Shaping a Nanobody Against the Ribosomal Silencing Factor RsfS

A phenylalanine juts from a short helix of the bacterial ribosomal silencing factor RsfS, with a tyrosine beside it and a tryptophan on a nearby strand. This aromatic patch is the site for a nanobody that is edited here step by step. All structures and binding effects come from prediction rather than measurement.

Target sequence: MKTIDKAKLCLRVVGERKAISPVLLEIGKLSSITDYFLVASGNSSRQVQAIVRHVSTQLKNNGFRLYGIEGEQEGHWVLMDYGDVVIHIFYQPFREFYDIEGLWVEAPRIHPAAPEETESEQ

Starting nanobody: QVQLQESGGGLVEAGGSLRLSCLGSGLTSSLIVMGWFRQAPGKEREFVASIRLADGRTNYADSVKGRFTISRDNAKNTVYLQMSSLKPEDTAVYYCAGIIRGPTDVWGQGTQVTVSS

Co-folded model of the target and the binder:
Amino acid sequence: MKTIDKAKLCLRVVGERKAISPVLLEIGKLSSITDYFLVASGNSSRQVQAIVRHVSTQLKNNGFRLYGIEGEQEGHWVLMDYGDVVIHIFYQPFREFYDIEGLWVEAPRIHPAAPEETESEQ
Amino acid sequence: QVQLQESGGGLVEAGGSLRLSCLGSGLTSSLIVMGWFRQAPGKEREFVASIRLADGRTNYADSVKGRFTISRDNAKNTVYLQMSSLKPEDTAVYYCAGIIRGPTDVWGQGTQVTVSS
Repeated sequence: MKTIDKAKLCLRVVGERKAISPVLLEIGKLSSITDYFLVASGNSSRQVQAIVRHVSTQLKNNGFRLYGIEGEQEGHWVLMDYGDVVIHIFYQPFREFYDIEGLWVEAPRIHPAAPEETESEQ
Repeated sequence: QVQLQESGGGLVEAGGSLRLSCLGSGLTSSLIVMGWFRQAPGKEREFVASIRLADGRTNYADSVKGRFTISRDNAKNTVYLQMSSLKPEDTAVYYCAGIIRGPTDVWGQGTQVTVSS
């Protein structure tokens, strides 16, 4: 699986738990640390933790290795390191407080497609 | 090992100004971002403003843009929130917050700001 396809899978997976404003940042064009950041939010620490558990389960089922996870216990800012994709799930006020997108203004963005109305036939 | 202490809260009339201070102590070299949240009675805690300590980049909630200014004095380990054109809806407990490497958040005890109409 190509890294972009893995990143888009992660983007879809966070959306399955109604993550707020999910976005991919193409970091690999600016840094050698990783290829993509996925940034998304929950509306509470509990929703953040639920998104994180869902992502962990789905990516494990797809055979992706988790190299590290931090912040899960508090659910304010959870970092999940999958190597070429790093996932940041924030409780929304902490996303604004840290402003990770402001640190990477020049990284190209990929947003999720509008999923239900354009593809639904029934 | 990082402690945050707010000061400068109080009672002020609408249209007035207050300056909040947040003093960091302990292992303050680990702080990356400092700033402010607030919580009104019966409401959820909300982001107000933040400043990145390395380069001074700021971020503001839409509700306070143009009225509040966050600034830093790294030599004193202090961050300031200058609040102007205060409105009754700004009434809240204001909490200083910080992010240290890790990521881990740290909090002060809060200072009350009350804006009378």

Numbering runs sequentially along each chain, not by an antibody scheme. In the starting model, the target's F97 is surrounded by the binder's V33, F37, F47, S50, A97 and I99. Each step applies one or two swaps to the best design so far, the incumbent.

Step 1. S50W replaces a CDR2 serine that rests against the target's F97 and hydrogen-bonds to its backbone. The variant is predicted to behave as a severely compromised binder. No reliable pose emerges. Tryptophan lacks the hydroxyl and is probably too large for this close fit.

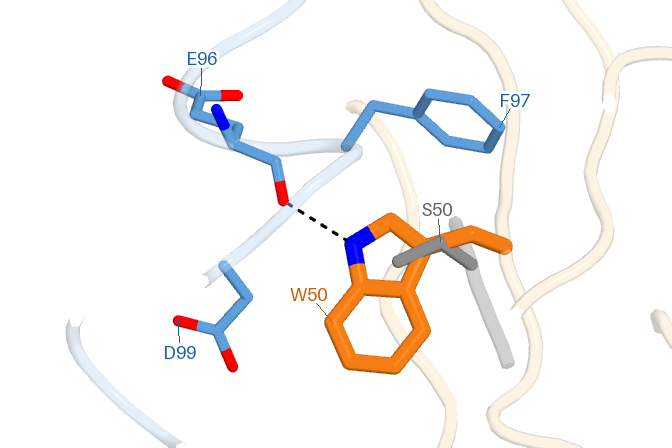
S50W near target E96, F97 and D99, with the old side chain gray, the new one orange and target residues blue. The close-ups each come from a single predicted structure, whose polar contacts are dashed; the text counts only contacts that most of the models share.

Step 2. R57S changes a CDR2 arginine that grazes the target's G102 and L103, while G98D changes a CDR3 glycine that grazes its F97. The predicted binding call is much weaker than the incumbent's. The model settles on no dependable pose. An aspartate may be hard to accommodate near the aromatic ring, but the two effects cannot be separated.

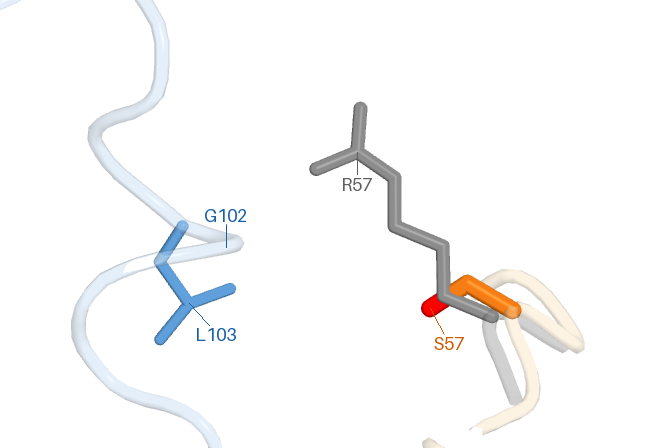
R57S laid onto the earlier pose, with target G102 and L103.

Step 3. N59L replaces a CDR2 asparagine that hydrogen-bonds to the backbone of target E96 and lies against D99. Should it be made, recognition is expected to deteriorate sharply. The complex cannot be placed with confidence. Leucine cannot form that bond, though its shape may matter as much as its lack of polarity.

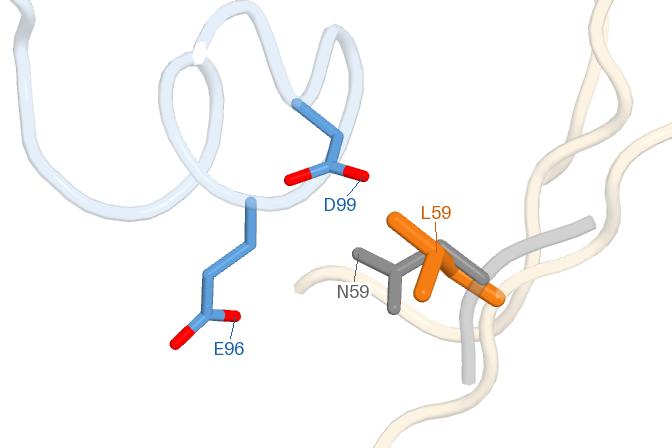
N59L with target E96 and D99.

Step 4. Consider P103G and D105I, both in CDR3. The proline leans on the target's W77; the aspartate hydrogen-bonds to H76, contacts H76 and F94, and sits near the like charge of E74. Together the swaps badly hurt predicted binding, and no convincing pose remains. Losing a rigid ring and a polar anchor plausibly outweighs any relief of charge repulsion.

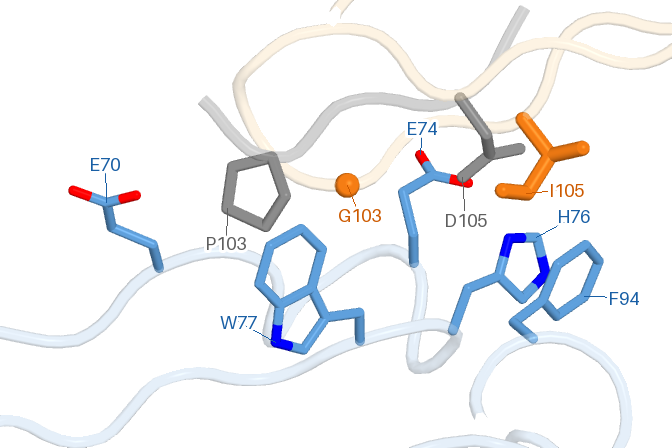
D105I and P103G with target E70, E74, H76, W77 and F94.

Step 5. I100G removes a CDR3 side chain with no lasting target contact. Once it is made, the binder is predicted to grip more tightly than the incumbent. The glycine brushes the target's W77, and binder P103 gains contact with target L79, although binder D105 stops packing against H76 and F94. Glycine's backbone freedom may let the loop settle better. This design becomes the incumbent.

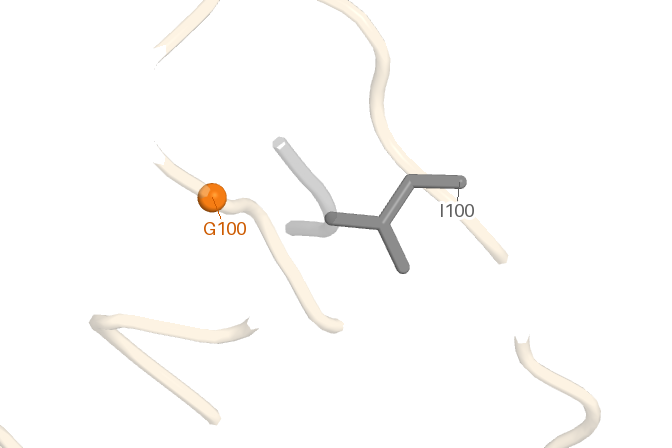
I100G, with no target residue near enough to draw.

Step 6. R101Y replaces a CDR3 arginine that only skims the target's W77. The variant behaves, in the prediction, as a weaker binder. Tyrosine skims W77 and Y98 without packing firmly against either, and these slight contacts do not explain the loss.

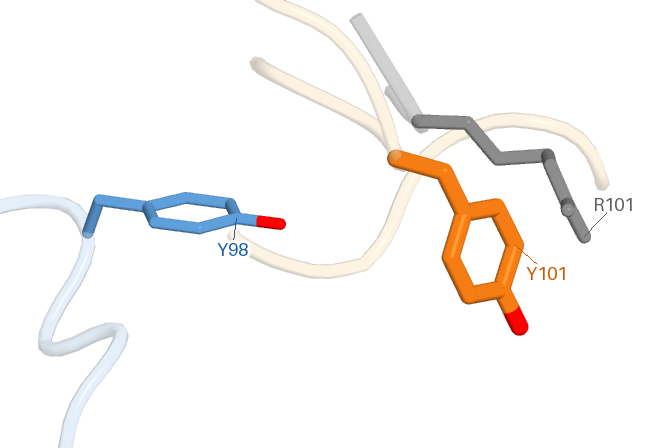
R101Y with target Y98.

Step 7. S30N alters a CDR1 serine with no steady contact. R52W replaces a CDR2 arginine that here hydrogen-bonds to the backbone of target D99 and lies against L103. Computed binding is greatly weakened. Binder N30 still makes no steady contact, while W52 bonds to the backbone of target Y98 and meets Y98 and L103. Tryptophan is the likelier culprit, perhaps too rigid for this spot, but it is not tested alone.

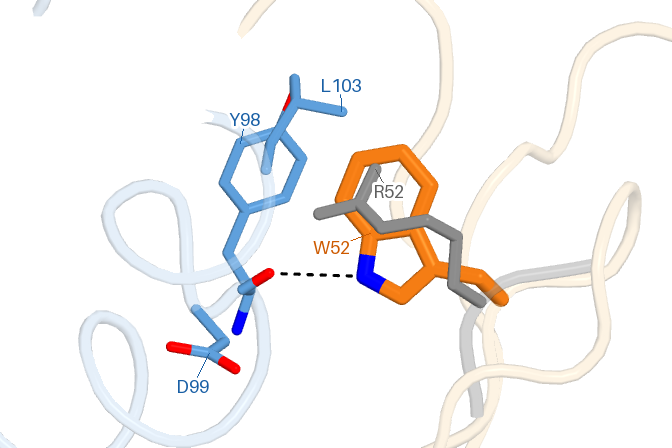
R52W with target Y98, D99 and L103.

Step 8. A97V enlarges a CDR3 alanine that touches the target's F97. Should it be made, recognition is expected to improve. Valine meets the same ring, and its two extra carbons probably fill the space around it more snugly. The swap joins I100G in the incumbent.

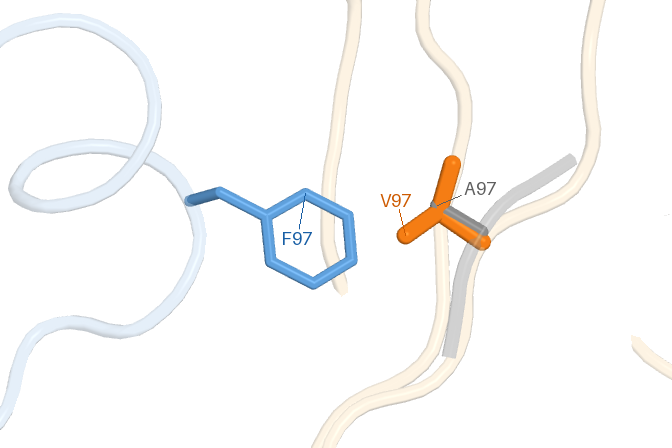
A97V with target F97.

Step 9. Take I99N, which replaces a CDR3 isoleucine nestled among the target's W77, F97 and Y98. It does great harm to predicted binding. No trustworthy pose is found, presumably because a polar amide is a poor substitute for hydrocarbon among three aromatic rings.

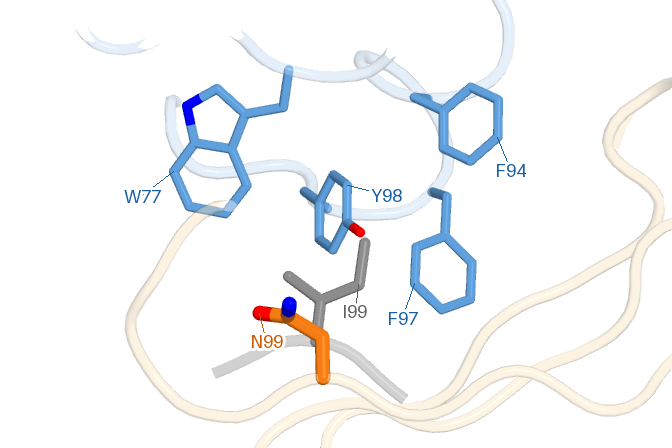
I99N with target W77, F94, F97 and Y98.

Step 10. V97A restores the alanine facing target F97, and P103G removes a proline now packed against target E70, W77 and L79. With both made, the modelled grip is far looser. Alanine still reaches F97, but glycine merely grazes E74 and W77. Binder I99 and G100 lose their contacts with target Y98, which I32 now touches, and binder D105 meets F94 while nearing the like charge of E74. Beyond undoing step 8, the pair probably deprives CDR3 of a brace.

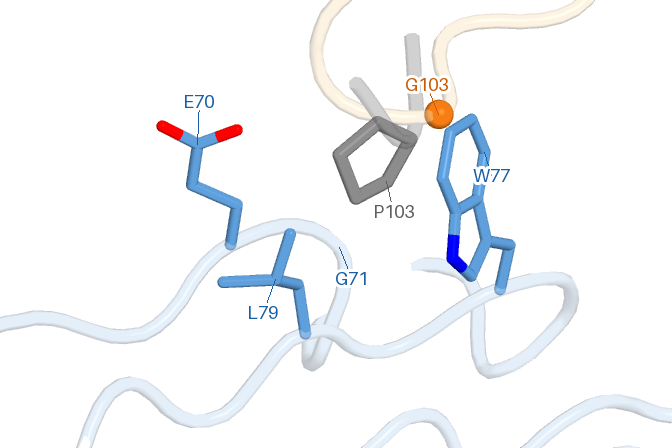
P103G with target E70, G71, W77 and L79.

Step 11. R52W returns, now with D105Y. In the incumbent, the arginine bonds to the backbone of target G102 and contacts L103, while the aspartate bonds to and rests on H76. The variant is predicted to be a heavily compromised binder. Tryptophan keeps only L103, and tyrosine trades H76 for W77, F94 and F97. The pose shifts, and the binder's I99, G100 and P103 each lose a contact. The added bulk seems to displace the existing fit.

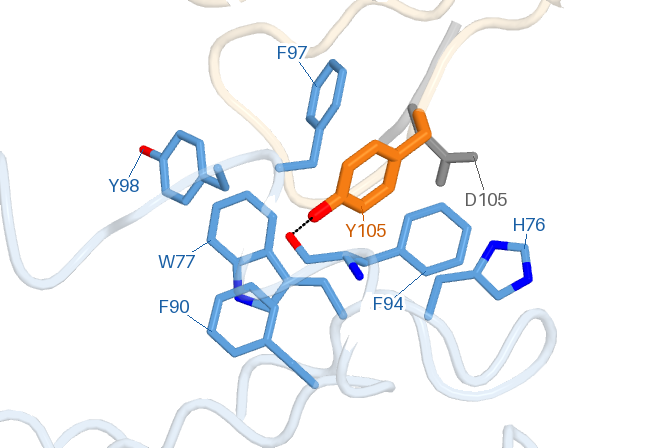
D105Y with target H76, W77, F90, F94, F97 and Y98.

Step 12. G100L replaces the CDR3 glycine, whose backbone now hydrogen-bonds to target Y98. The computed call is far weaker binding. Leucine finds no stable partner and binder P103 leaves target L79, although binder I32 and D105 pick up Y98 and F94. Since isoleucine also fares worse than glycine here, a bulky side chain probably hinders the preferred loop shape.

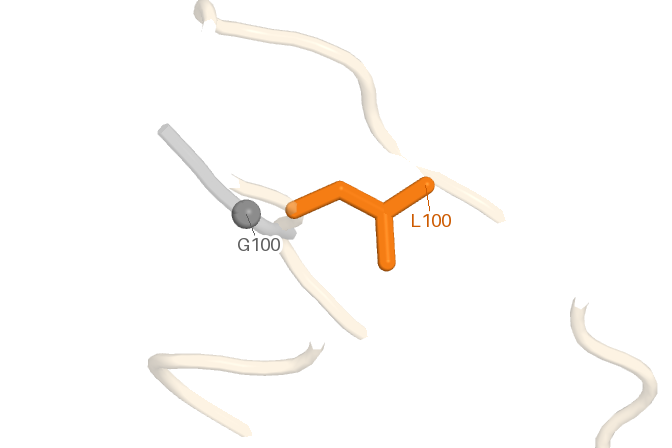
G100L, with the old binder laid onto the new pose and no target residue near enough to draw.

Step 13. S50G and N59Y remove CDR2 side chains that hydrogen-bond to the backbones of target F97 and E96, respectively. Should both be made, recognition is expected to fall steeply. Glycine loses contact, tyrosine lies against E96 and F97, and the pose moves. Binder E44 forms a salt bridge with target R46, and I32 reaches Y98, but binder V33 leaves Y98 and F37 leaves P93 and F97. The new contacts apparently cannot repay the disturbed core.

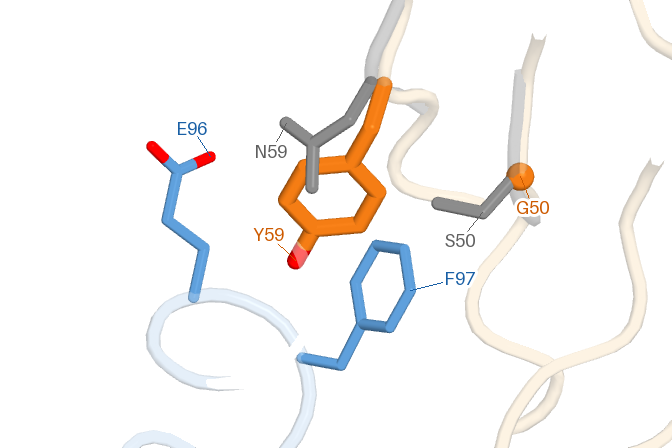
N59Y and S50G with target E96 and F97, the old binder laid onto the new pose.

Step 14. Consider S50V, which changes only the serine bonded to the backbone of target F97. It strongly hurts predicted binding and leaves no credible pose. Even a modest nonpolar replacement fares badly, suggesting that serine's hydroxyl and compact size suit this position.

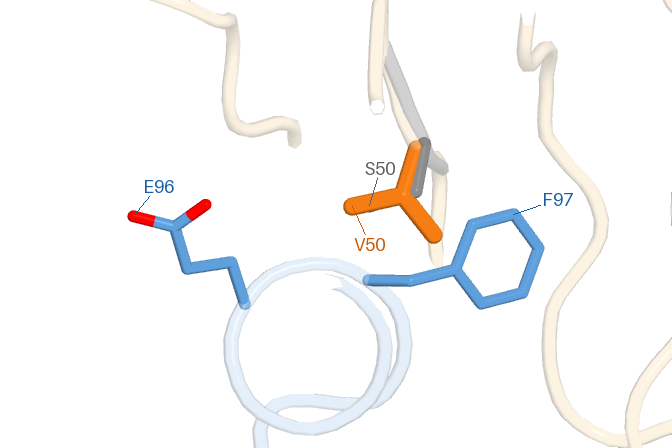
S50V laid onto the earlier pose, with target E96 and F97.

Step 15. R101N replaces the CDR3 arginine, which now brushes target W77 and Y98. Once it is made, the binder is expected to grip about as tightly as the incumbent. Asparagine brushes the same pair, so the positive charge appears dispensable. The incumbent stays.

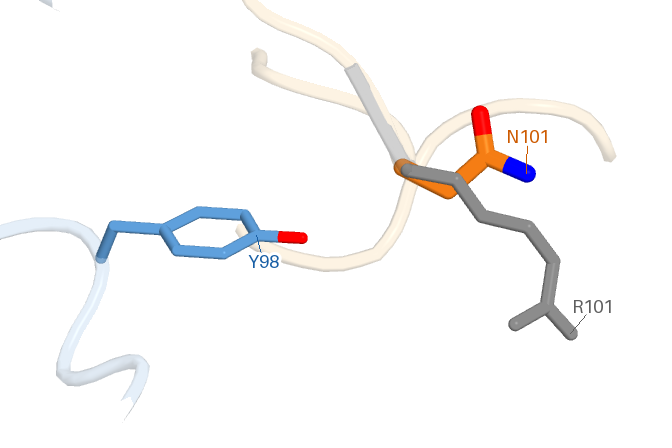
R101N with target Y98.

Step 16. N59V replaces the asparagine bonded to the backbone of target E96, and G102T replaces a CDR3 glycine that grazes target E70 and W77. The variant is predicted to behave as an improved binder. Valine gives up the bond and rests against target D99, threonine grazes the same two residues, and binder D105 regains F94. The E96 bond is thus not essential in this design. Compact valine may fit where leucine does not, but neither swap can be credited alone. Both are kept.

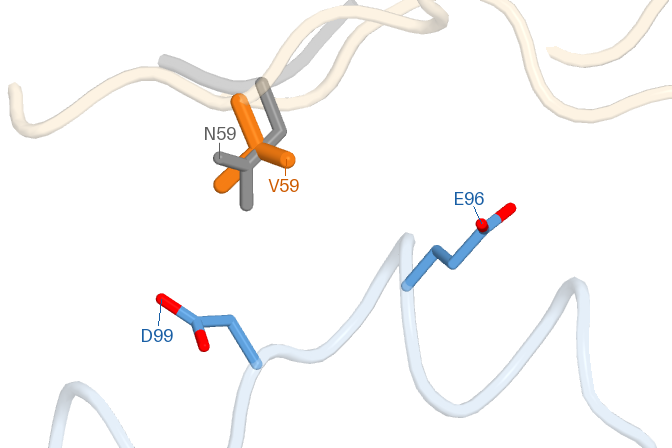
N59V with target E96 and D99.

The best design carries N59V, A97V, I100G and G102T. Its interface is modelled confidently, and its predicted binding is far better than the starting nanobody's.

Final nanobody: QVQLQESGGGLVEAGGSLRLSCLGSGLTSSLIVMGWFRQAPGKEREFVASIRLADGRTVYADSVKGRFTISRDNAKNTVYLQMSSLKPEDTAVYYCVGIGRTPTDVWGQGTQVTVSS

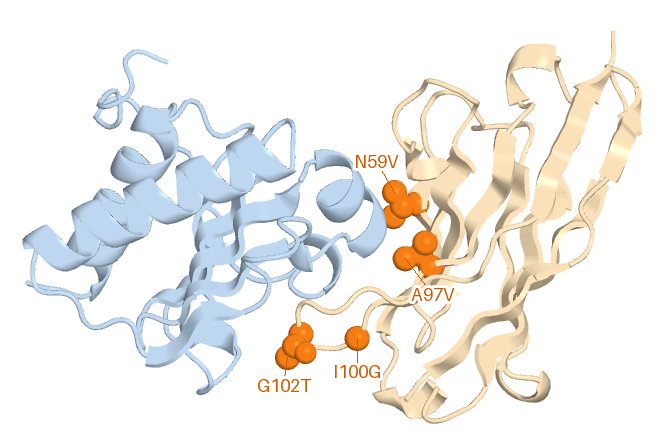
The final complex, with the target pale blue, the binder pale orange and side chains that differ from the start as orange spheres.

The predictions favor a close hydrophobic enclosure for the target's F97, formed by binder V33, F37, F47, V97 and I99, with W107 covering target F94. Valine is preferred to alanine at binder position 97, and position 99 appears to need a nonpolar side chain. In CDR3, they favor a glycine at 100 whose backbone can reach target Y98, and probably a proline at 103 against W77 and L79.

Around this core, the favored design keeps binder S50 bonded to the backbone of target F97, R52 to that of G102, and R45 and D105 to H76. Binder R57 forms a salt bridge with target D99. Of these, only S50 is tested alone. Binder position 59 accepts asparagine or, alongside T102, valine, while 101 tolerates arginine or asparagine. The predictions argue against replacing S50, against leucine at 59 and against bulk at 100. They also discourage added aromatic rings: although the site is rich in them, every variant that introduces one is predicted to bind less well.